Recognition of a HotDog domain by a helical minibinder

An arginine, the second of two in a row, projected from a loop beside the strands of the target, an acyl-CoA thioesterase-like N-terminal HotDog domain-containing protein from an Actinomycetes bacterium. A 93-residue minibinder was modelled against this loop and the adjoining strands. All structures and rankings here were computed, and they describe the predicted quality of the interface without support from experiment.

Target sequence: MTQPEALLLERLAVVLATSPAVPYLGLRGEIVDARVVVTLPGLEQHVGDVSQRSVHGGVLAAFLETAALAMLQAHGSGDPVKALSFTSAFVRPAQVVDTYAAVDVVRIGRRIAHVRVGAWQGDVDNFVATGQGTFSLR

Starting binder sequence: DEESLDNYIEELLSIVEDDDDDDDDEDIAWLINELVIHYGEEAAEKALKILKKKFKKGGKEDIFEKVATLLIENGEENDEDVDFSSIIQEILQ

Co-folded model of the target and the binder:
């Protein structure tokens, strides 16, 4: 783990500890495949489809957006970040296991950032969900 | 959607009101470009009116050139029959 990644992980942990959405979602920062990611744990409270035992779409959407907000805040000054828009796409059913999200900052200016989020459970190349959004850094 | 459009316009207003130098010009240009791409010419004209109202006397000619440049680039890549010409002409005048 490099020094910049260690610092980012530490800042992410602080941001997540203070996020109102995180107590329900259970999000944590981790290093997976030498990247800082946000992890949604496989919790029974996240189940949306009981017969398929899949994660509720609303939980996945909240996870993706919260991961983007937290990572942007961790990259920046630590000040809260506001979403101007965020769009999710659900690619395949998510099992009730850990889900990892990588947040790619496509553009970051002084006041405006654009990010893409990819989420996977096993193979990093096979997303269960994706998202993208534009955020005010204020 | 309509909520996102309002968010973009409110953010543009906030940046324009707080603008004390050129550091925000790229953010302004990017927001207007997003408005053109996702919401079309009418939304972009609303944003342009905001810029012209705030900068008309001392003119941040750099911001208008940046916006025009992004719109020209997007018009070249867009094969839809959308008339960006009138907005670009308005910006450059």
């Amino acid at each position: 783990m490099t020094q910049p990644e260690a610092l980012l992980l530490e800042r992410l942990a602080v941001v997540l500890a203070t996020s109102p959405a995180v107590p329900y979602l259970g999000l944590r920062g981790e290093i997976v495949d030498a990247r800082v990611v946000v992890t949604l744990p496989g919790l029974e409270q996240h189940v949306g489809d009981v017969s398929q035992r899949s994660v509720h779409g609303g939980v996945l959407a909240a996870f993706l957006e919260t991961a983007a907000l937290a990572m942007l805040q961790a990259h920046g000054s630590g000040d809260p970040v506001k979403a101007l828009s965020f769009t999710s796409a659900f690619v395949r059913p998510a099992q009730v296991v850990d889900t990892y999200a990588a947040v790619d900052v496509v553009r970051i200016g002084r006041r405006i950032a654009h990010v893409r989020v990819g989420a996977w459970q096993g193979d990093v190349d096979n997303f269960v969900a994706t998202g993208q959004g534009t955020f005010s850094l204020r | 959607d309509e909520e996102s459009l309002d968010n973009y316009i409110e953010e543009l207003l906030s940046i324009v009101e707080d603008d004390d130098d050129d550091d925000d010009d790229e953010d302004i240009a990017w927001l207007i470009n997003e408005l053109v791409i996702h919401y079309g010419e009418e939304a972009a004209e609303k944003a342009l009116k905001i810029l012209k109202k705030k900068f008309k006397k001392g003119g941040k000619e750099d911001i208008f050139e940046k916006v025009a440049t992004l719109l020209i680039e997007n018009g070249e890549e867009n094969d839809e029959d959308v008339d960006f010409s009138s907005i670009i002409q308005e910006i450059l005048q």

The arginine was R111. In the starting model it formed salt bridges with binder D18 and D24, a hydrogen bond with S14, and packing contacts with I15 and D27. Elsewhere, the binder's first helix laid N7, Y8 and E11 against target L84, while its second brought D27, W30 and L31 to the strand surface formed by target R107, I112 and H114. Each variant was made from the best design so far, the incumbent, and compared with it.

D23E and I37A, made together in the second helix, ranked higher than the starting design. D23 had rested against target R110, whereas the longer glutamate only grazed it, and position 37 had no lasting contact with the target in either form. The contacts did not explain the gain, and neither mutation could be credited alone. Both were carried forward.

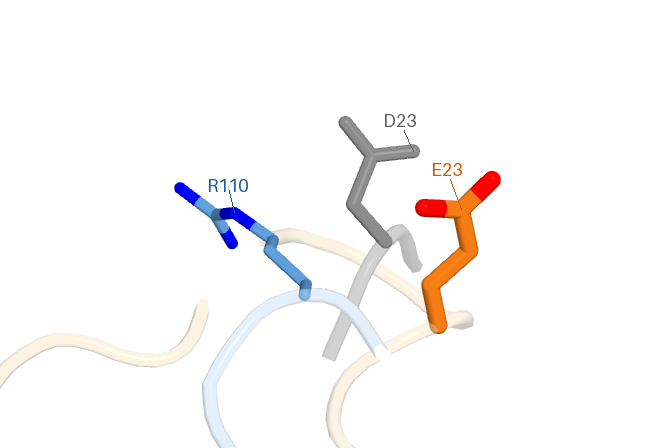
Binder mutation D23E beside target R110, with the old side chain in gray, the new one in orange and the target residue in blue. Each close-up shows one of several predicted models, with close polar atoms joined by dashes; the text follows the consensus of the predictions, so the two can differ.

With I15V and D24E, predicted binding was far weaker. In the incumbent, I15 of the first helix lay against target R111, and D24 of the second formed a salt bridge with target R110. The variant could not be placed on the target with confidence. Both mutations kept their chemical class while changing size by one carbon, which suggested a sensitivity to fit at one position or both.

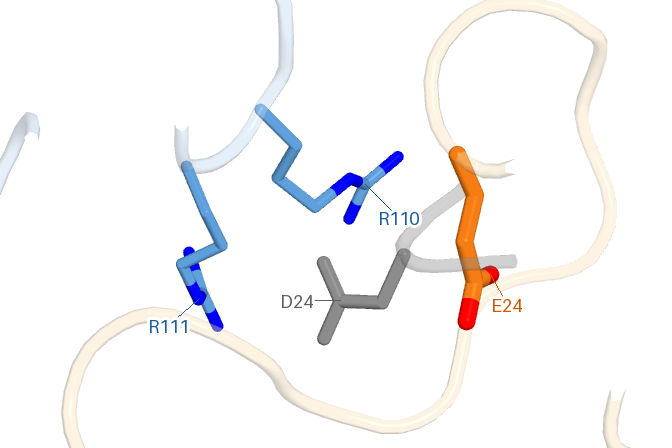
Binder mutation D24E with target R110 and R111.

The pair S14Q and E34T ranked far lower. S14, in the first helix, had only brushed target R111, while E34, in the second, had made a hydrogen bond to target T134. No reliable bound arrangement emerged. Threonine may have been too short to keep that bond, or glutamine too large beside the loop, but the two effects could not be separated.

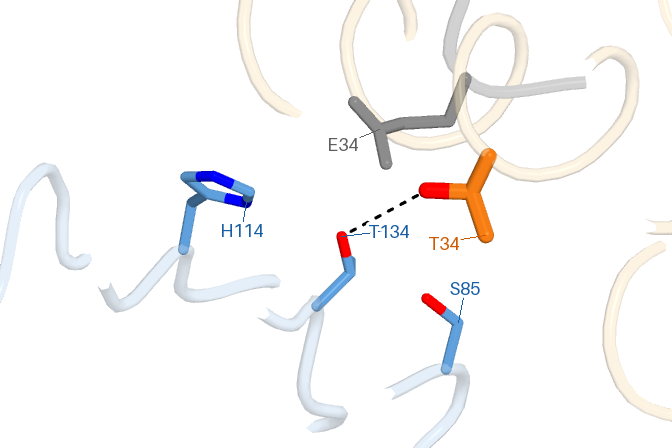
Binder mutation E34T with target S85, H114 and T134.

A variant carrying only L31Y, in the second helix, was predicted to bind much worse. The leucine had packed against target I112, a pairing of two aliphatic side chains, and with tyrosine the binder's position became uncertain. A rigid ring ending in a hydroxyl was probably too bulky or too polar for this hydrophobic contact.

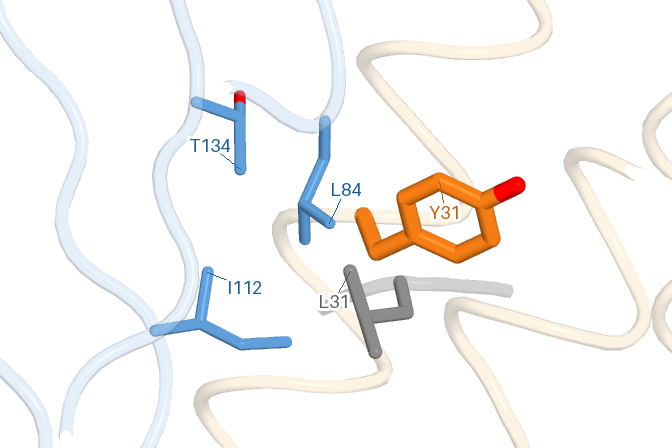
Binder mutation L31Y with target L84, I112 and T134.

I15D, in the first helix, made predicted binding far weaker. Isoleucine had leaned on target R111, and the aspartate variant gave no dependable model of the complex. An acid might seem a natural partner for arginine, but arginine also offers a hydrocarbon stem and a flat face for packing. The result suggested that position 15 served as a nonpolar surface for which an opposite charge was no substitute.

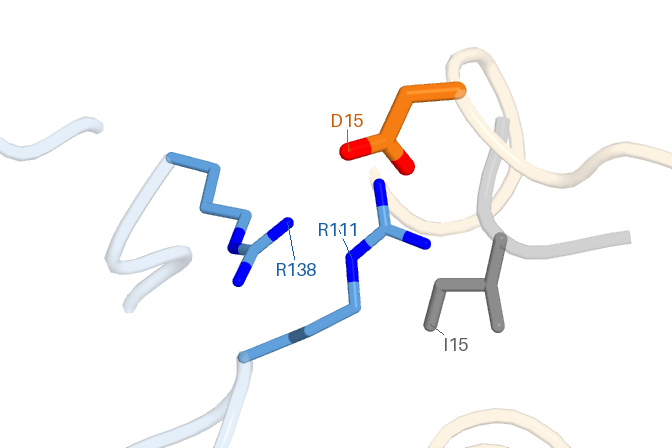
Binder mutation I15D, with the variant laid onto the earlier design's pose, beside target R111 and R138.

Combining D18S with L31Y gave a design that ranked far below the incumbent. Binder D18, in the loop between the first two helices, had formed a salt bridge with target R111, and L31 had met target I112. The variant had no well-defined docking position. Since L31Y alone had caused a large drop, the result said little about removing the charge at position 18.

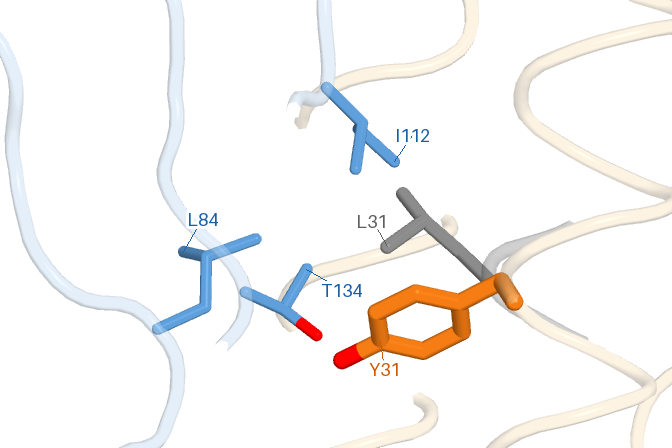
Binder mutation L31Y in the double variant, with target L84, I112 and T134.

Predicted binding was much weaker for E11R with D18A. From the first helix, E11 had packed against target L84 and I112 and made a hydrogen bond to target S136, a double role suited to glutamate's carbon stem and polar tip. D18 had paired with target R111. The new complex was too uncertain to interpret, but removing two acids and adding a base plausibly reduced the attraction to an arginine-rich site.

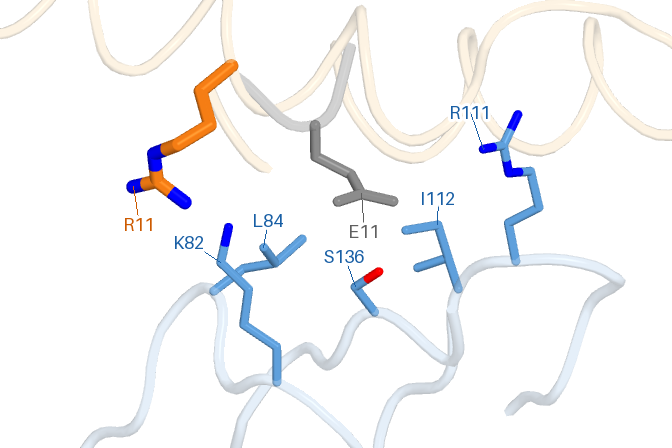
Binder mutation E11R, with the variant superimposed on the earlier design's pose, among target K82, L84, R111, I112 and S136.

Y8L, in the first helix, ranked far lower. The tyrosine had covered target L84, S85 and T134 and made a hydrogen bond to S85. Leucine retained only the contact with L84, and new packing between binder I15 and target I112 did not make up the difference. The smaller footprint may have mattered in this incumbent, although one substitution could not establish that tyrosine was required.

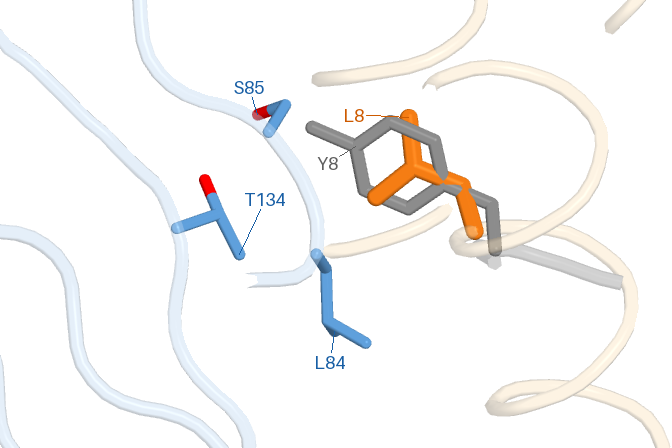
Binder mutation Y8L with target L84, S85 and T134.

With W30F, in the second helix, the design was predicted to bind better. Tryptophan had lain against target R107 and H114, and phenylalanine kept both partners while adding I112. The smaller ring apparently settled more readily onto the hydrophobic strand surface, while still offering an aromatic face to the arginine and histidine. W30F joined D23E and I37A in the new incumbent.

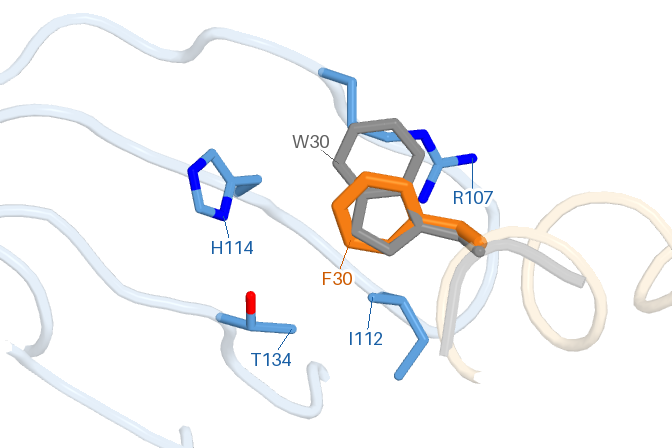
Binder mutation W30F with target R107, I112, H114 and T134.

H38L, further along the same helix, left the ranking about the same. Histidine had made no persistent contact with the target, and leucine just skimmed target S85. Elsewhere, a salt bridge that binder D24 made with target R111 in this incumbent was lost. Position 38 appeared to lie at the margin of the interface, and the mutation was not kept.

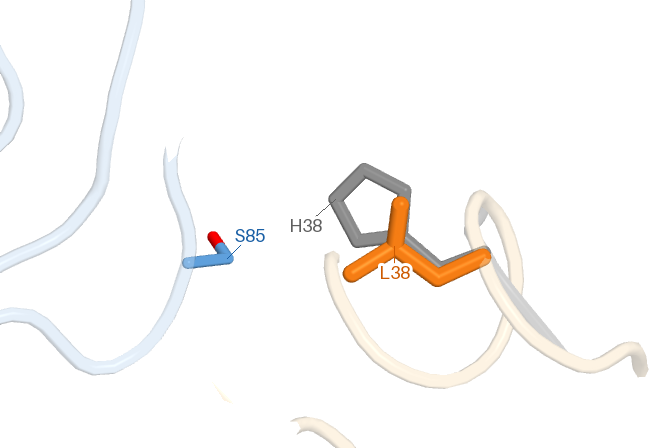
Binder mutation H38L with target S85.

On its own, I15V made predicted binding far weaker. Valine still packed against target R111, as isoleucine had, and binder E23 gained packing against target R110, so the contacts did not account for the loss. Isoleucine's extra carbon may have improved the fit or supported the binder's own fold. The result also suggested that I15V could have been enough to cause the earlier drop seen alongside D24E.

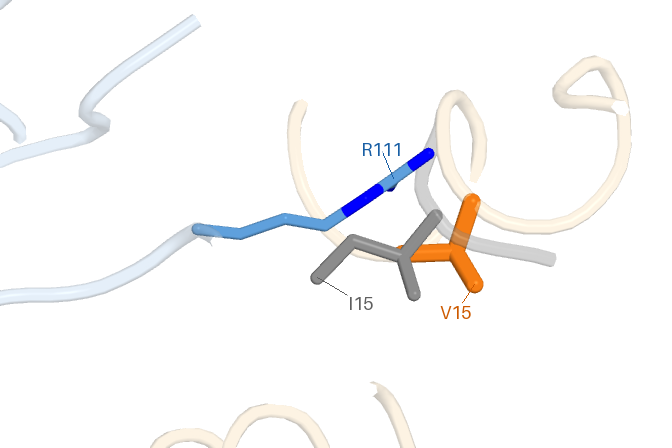
Binder mutation I15V with target R111.

D20E with E26D ranked about level with the incumbent. Binder D20, in the loop, had packed against target R110 and formed salt bridges with both R110 and R111, whereas glutamate held no steady contact. Position 26, in the second helix, touched target R107 only lightly with either acid. The bridge from binder D24 to target R111 also disappeared. These ion pairs seemed dispensable, perhaps because other acids lay nearby and water competes well for exposed charges. The incumbent was retained.

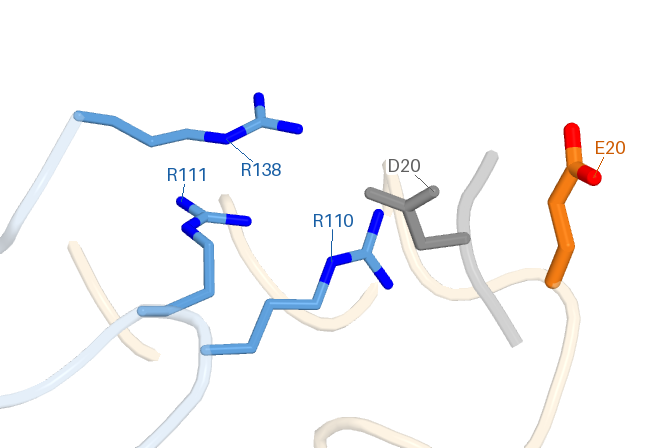
Binder mutation D20E with target R110, R111 and R138.

For Y8I with the reversion E23D, predicted binding was essentially unchanged. Isoleucine gave up the tyrosine's packing against target L84 and S85 and its hydrogen bond to S85, leaving a glancing contact with L84. Meanwhile, binder D23 lay more fully against target R110 than E23 had, binder S4 gained packing against target S85, and binder D24 lost its bridge to target R111. Tyrosine was therefore not indispensable. The added contacts, the shape of isoleucine or the presence of F30 might have explained the contrast with Y8L. Neither mutation was adopted.

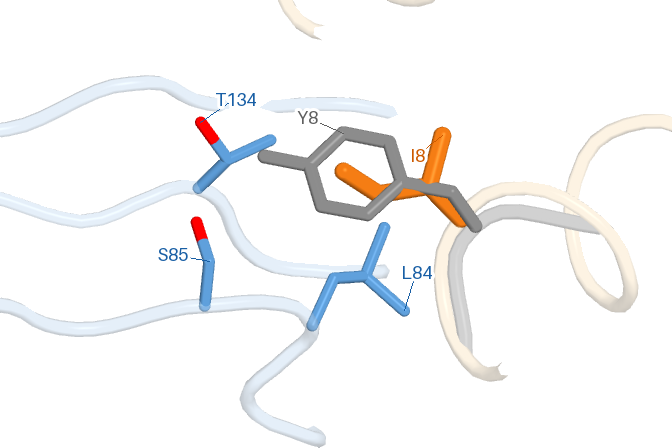
Binder mutation Y8I with target L84, S85 and T134.

The single mutation D27N, in the second helix, ranked far lower. The aspartate had formed a salt bridge with target R107, packed against G109, R111 and I112, and made hydrogen bonds to the target backbone at R110, R111 and I112. With asparagine, no trustworthy placement was found. The two side chains are almost equal in size, but the amide lacks the charge and replaces one accepting oxygen with a donor. This pointed to a need for a carboxylate, which can accept bonds from several backbone NH groups while pairing with an arginine.

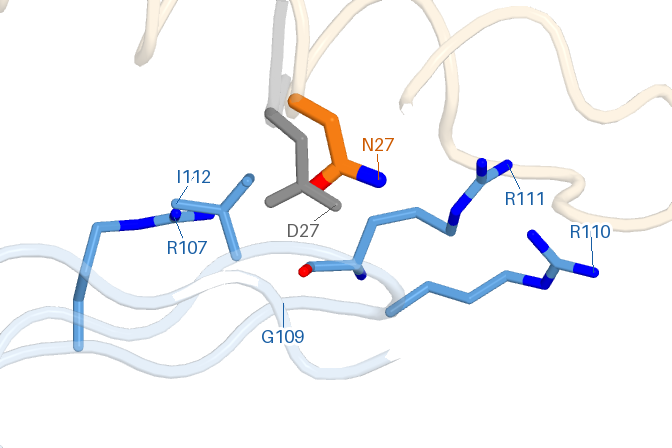
Binder mutation D27N, with the variant laid onto the earlier design's pose, beside target R107, G109, R110, R111 and I112.

E11R together with D27K was predicted to bind far worse. E11 had lain across target L84, I112 and S136, with a hydrogen bond to the serine, and D27 had held target R107 and the loop backbone. The prediction did not settle on a credible complex. Both charge reversals probably brought repulsion from the target's arginines, and lysine could not accept the hydrogen bonds that aspartate can.

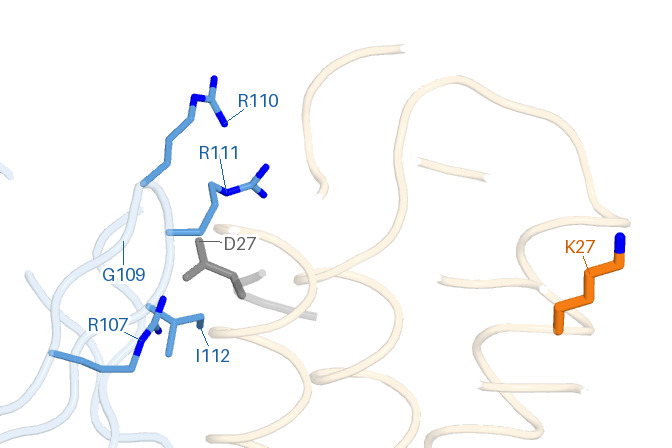
Binder mutation D27K, with the variant superimposed on the earlier design's pose, beside target R107, G109, R110, R111 and I112.

E11Q and L31K together made predicted binding much weaker. Both original side chains had packed against target I112, and E11 had also reached target L84 and S136. How the variant would sit remained unclear. Lysine put a charge where leucine had met a hydrophobic surface, a likely cost that agreed with the poor tolerance of tyrosine there. The share due to the milder E11Q was unknown.

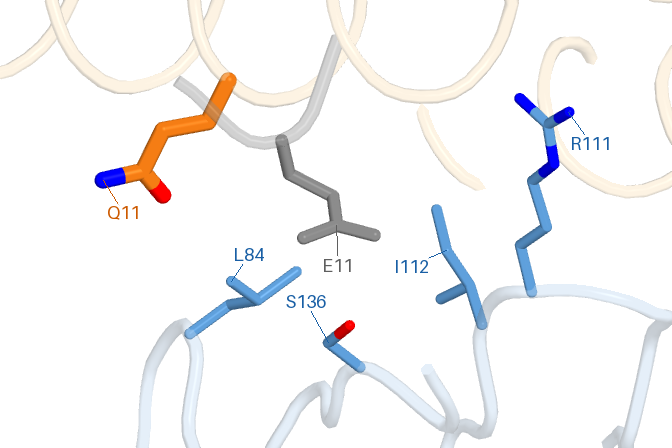
Binder mutation E11Q with target L84, R111, I112 and S136.

S4E with D20V ranked higher than the incumbent. Near the start of the first helix, serine had scarcely reached target L84 and S85, whereas glutamate packed against S85 and made a hydrogen bond to the backbone of target F86. In the binder's loop, valine gave up the contacts of D20 with target R110 and R111. Binder Y8 gained packing against target T134, binder D21 gained a salt bridge with target R110, and binder D24 lost its bridge to target R111. The longer reach to the strand backbone was a plausible source of the gain, but neither mutation was tested alone. Both were kept.

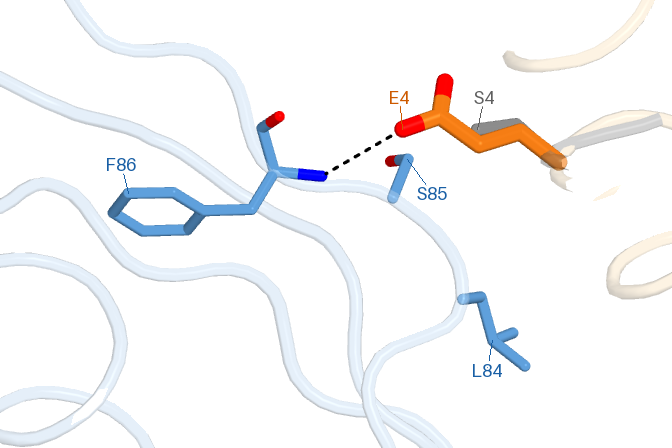
Binder mutation S4E with target L84, S85 and F86.

This variant, carrying S4E, D20V, D23E, W30F and I37A, was the best design overall. It ranked far higher than the starting binder, and its interface was predicted with confidence.

Final binder sequence: DEEELDNYIEELLSIVEDDVDDEDDEDIAFLINELVAHYGEEAAEKALKILKKKFKKGGKEDIFEKVATLLIENGEENDEDVDFSSIIQEILQ

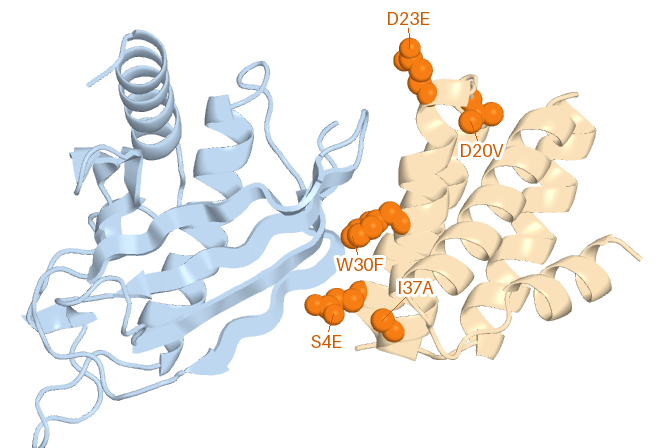
The whole final complex, with the target in pale blue, the binder in pale orange and the side chains that differ from the start as orange spheres.

The predictions favored a binder that placed a carboxylate precisely at the target's loop and fitted nonpolar side chains around it. Binder D27 engaged target R107 and the backbone from R110 to I112. Around it, the preferred binder residues were leucine at 31 against target I112, isoleucine at 15 against target R111, and phenylalanine over tryptophan at 30, across target R107, I112 and H114. Along the target's strands, binder E4, N7, Y8, E11 and E34 supplied hydrogen bonds, although N7 was never varied, the three glutamates were tested only in paired mutations, and Y8 was replaceable in one setting.

Acids facing target R110 and R111 remained a feature of the best model, but individual salt bridges, such as those of binder D20, could be given up. The changes to avoid, by these predictions, were neutralizing D27, putting a bulky polar or charged residue at 31, shrinking or charging I15, placing leucine at 8, and introducing bases in place of the acids that faced this positively charged site.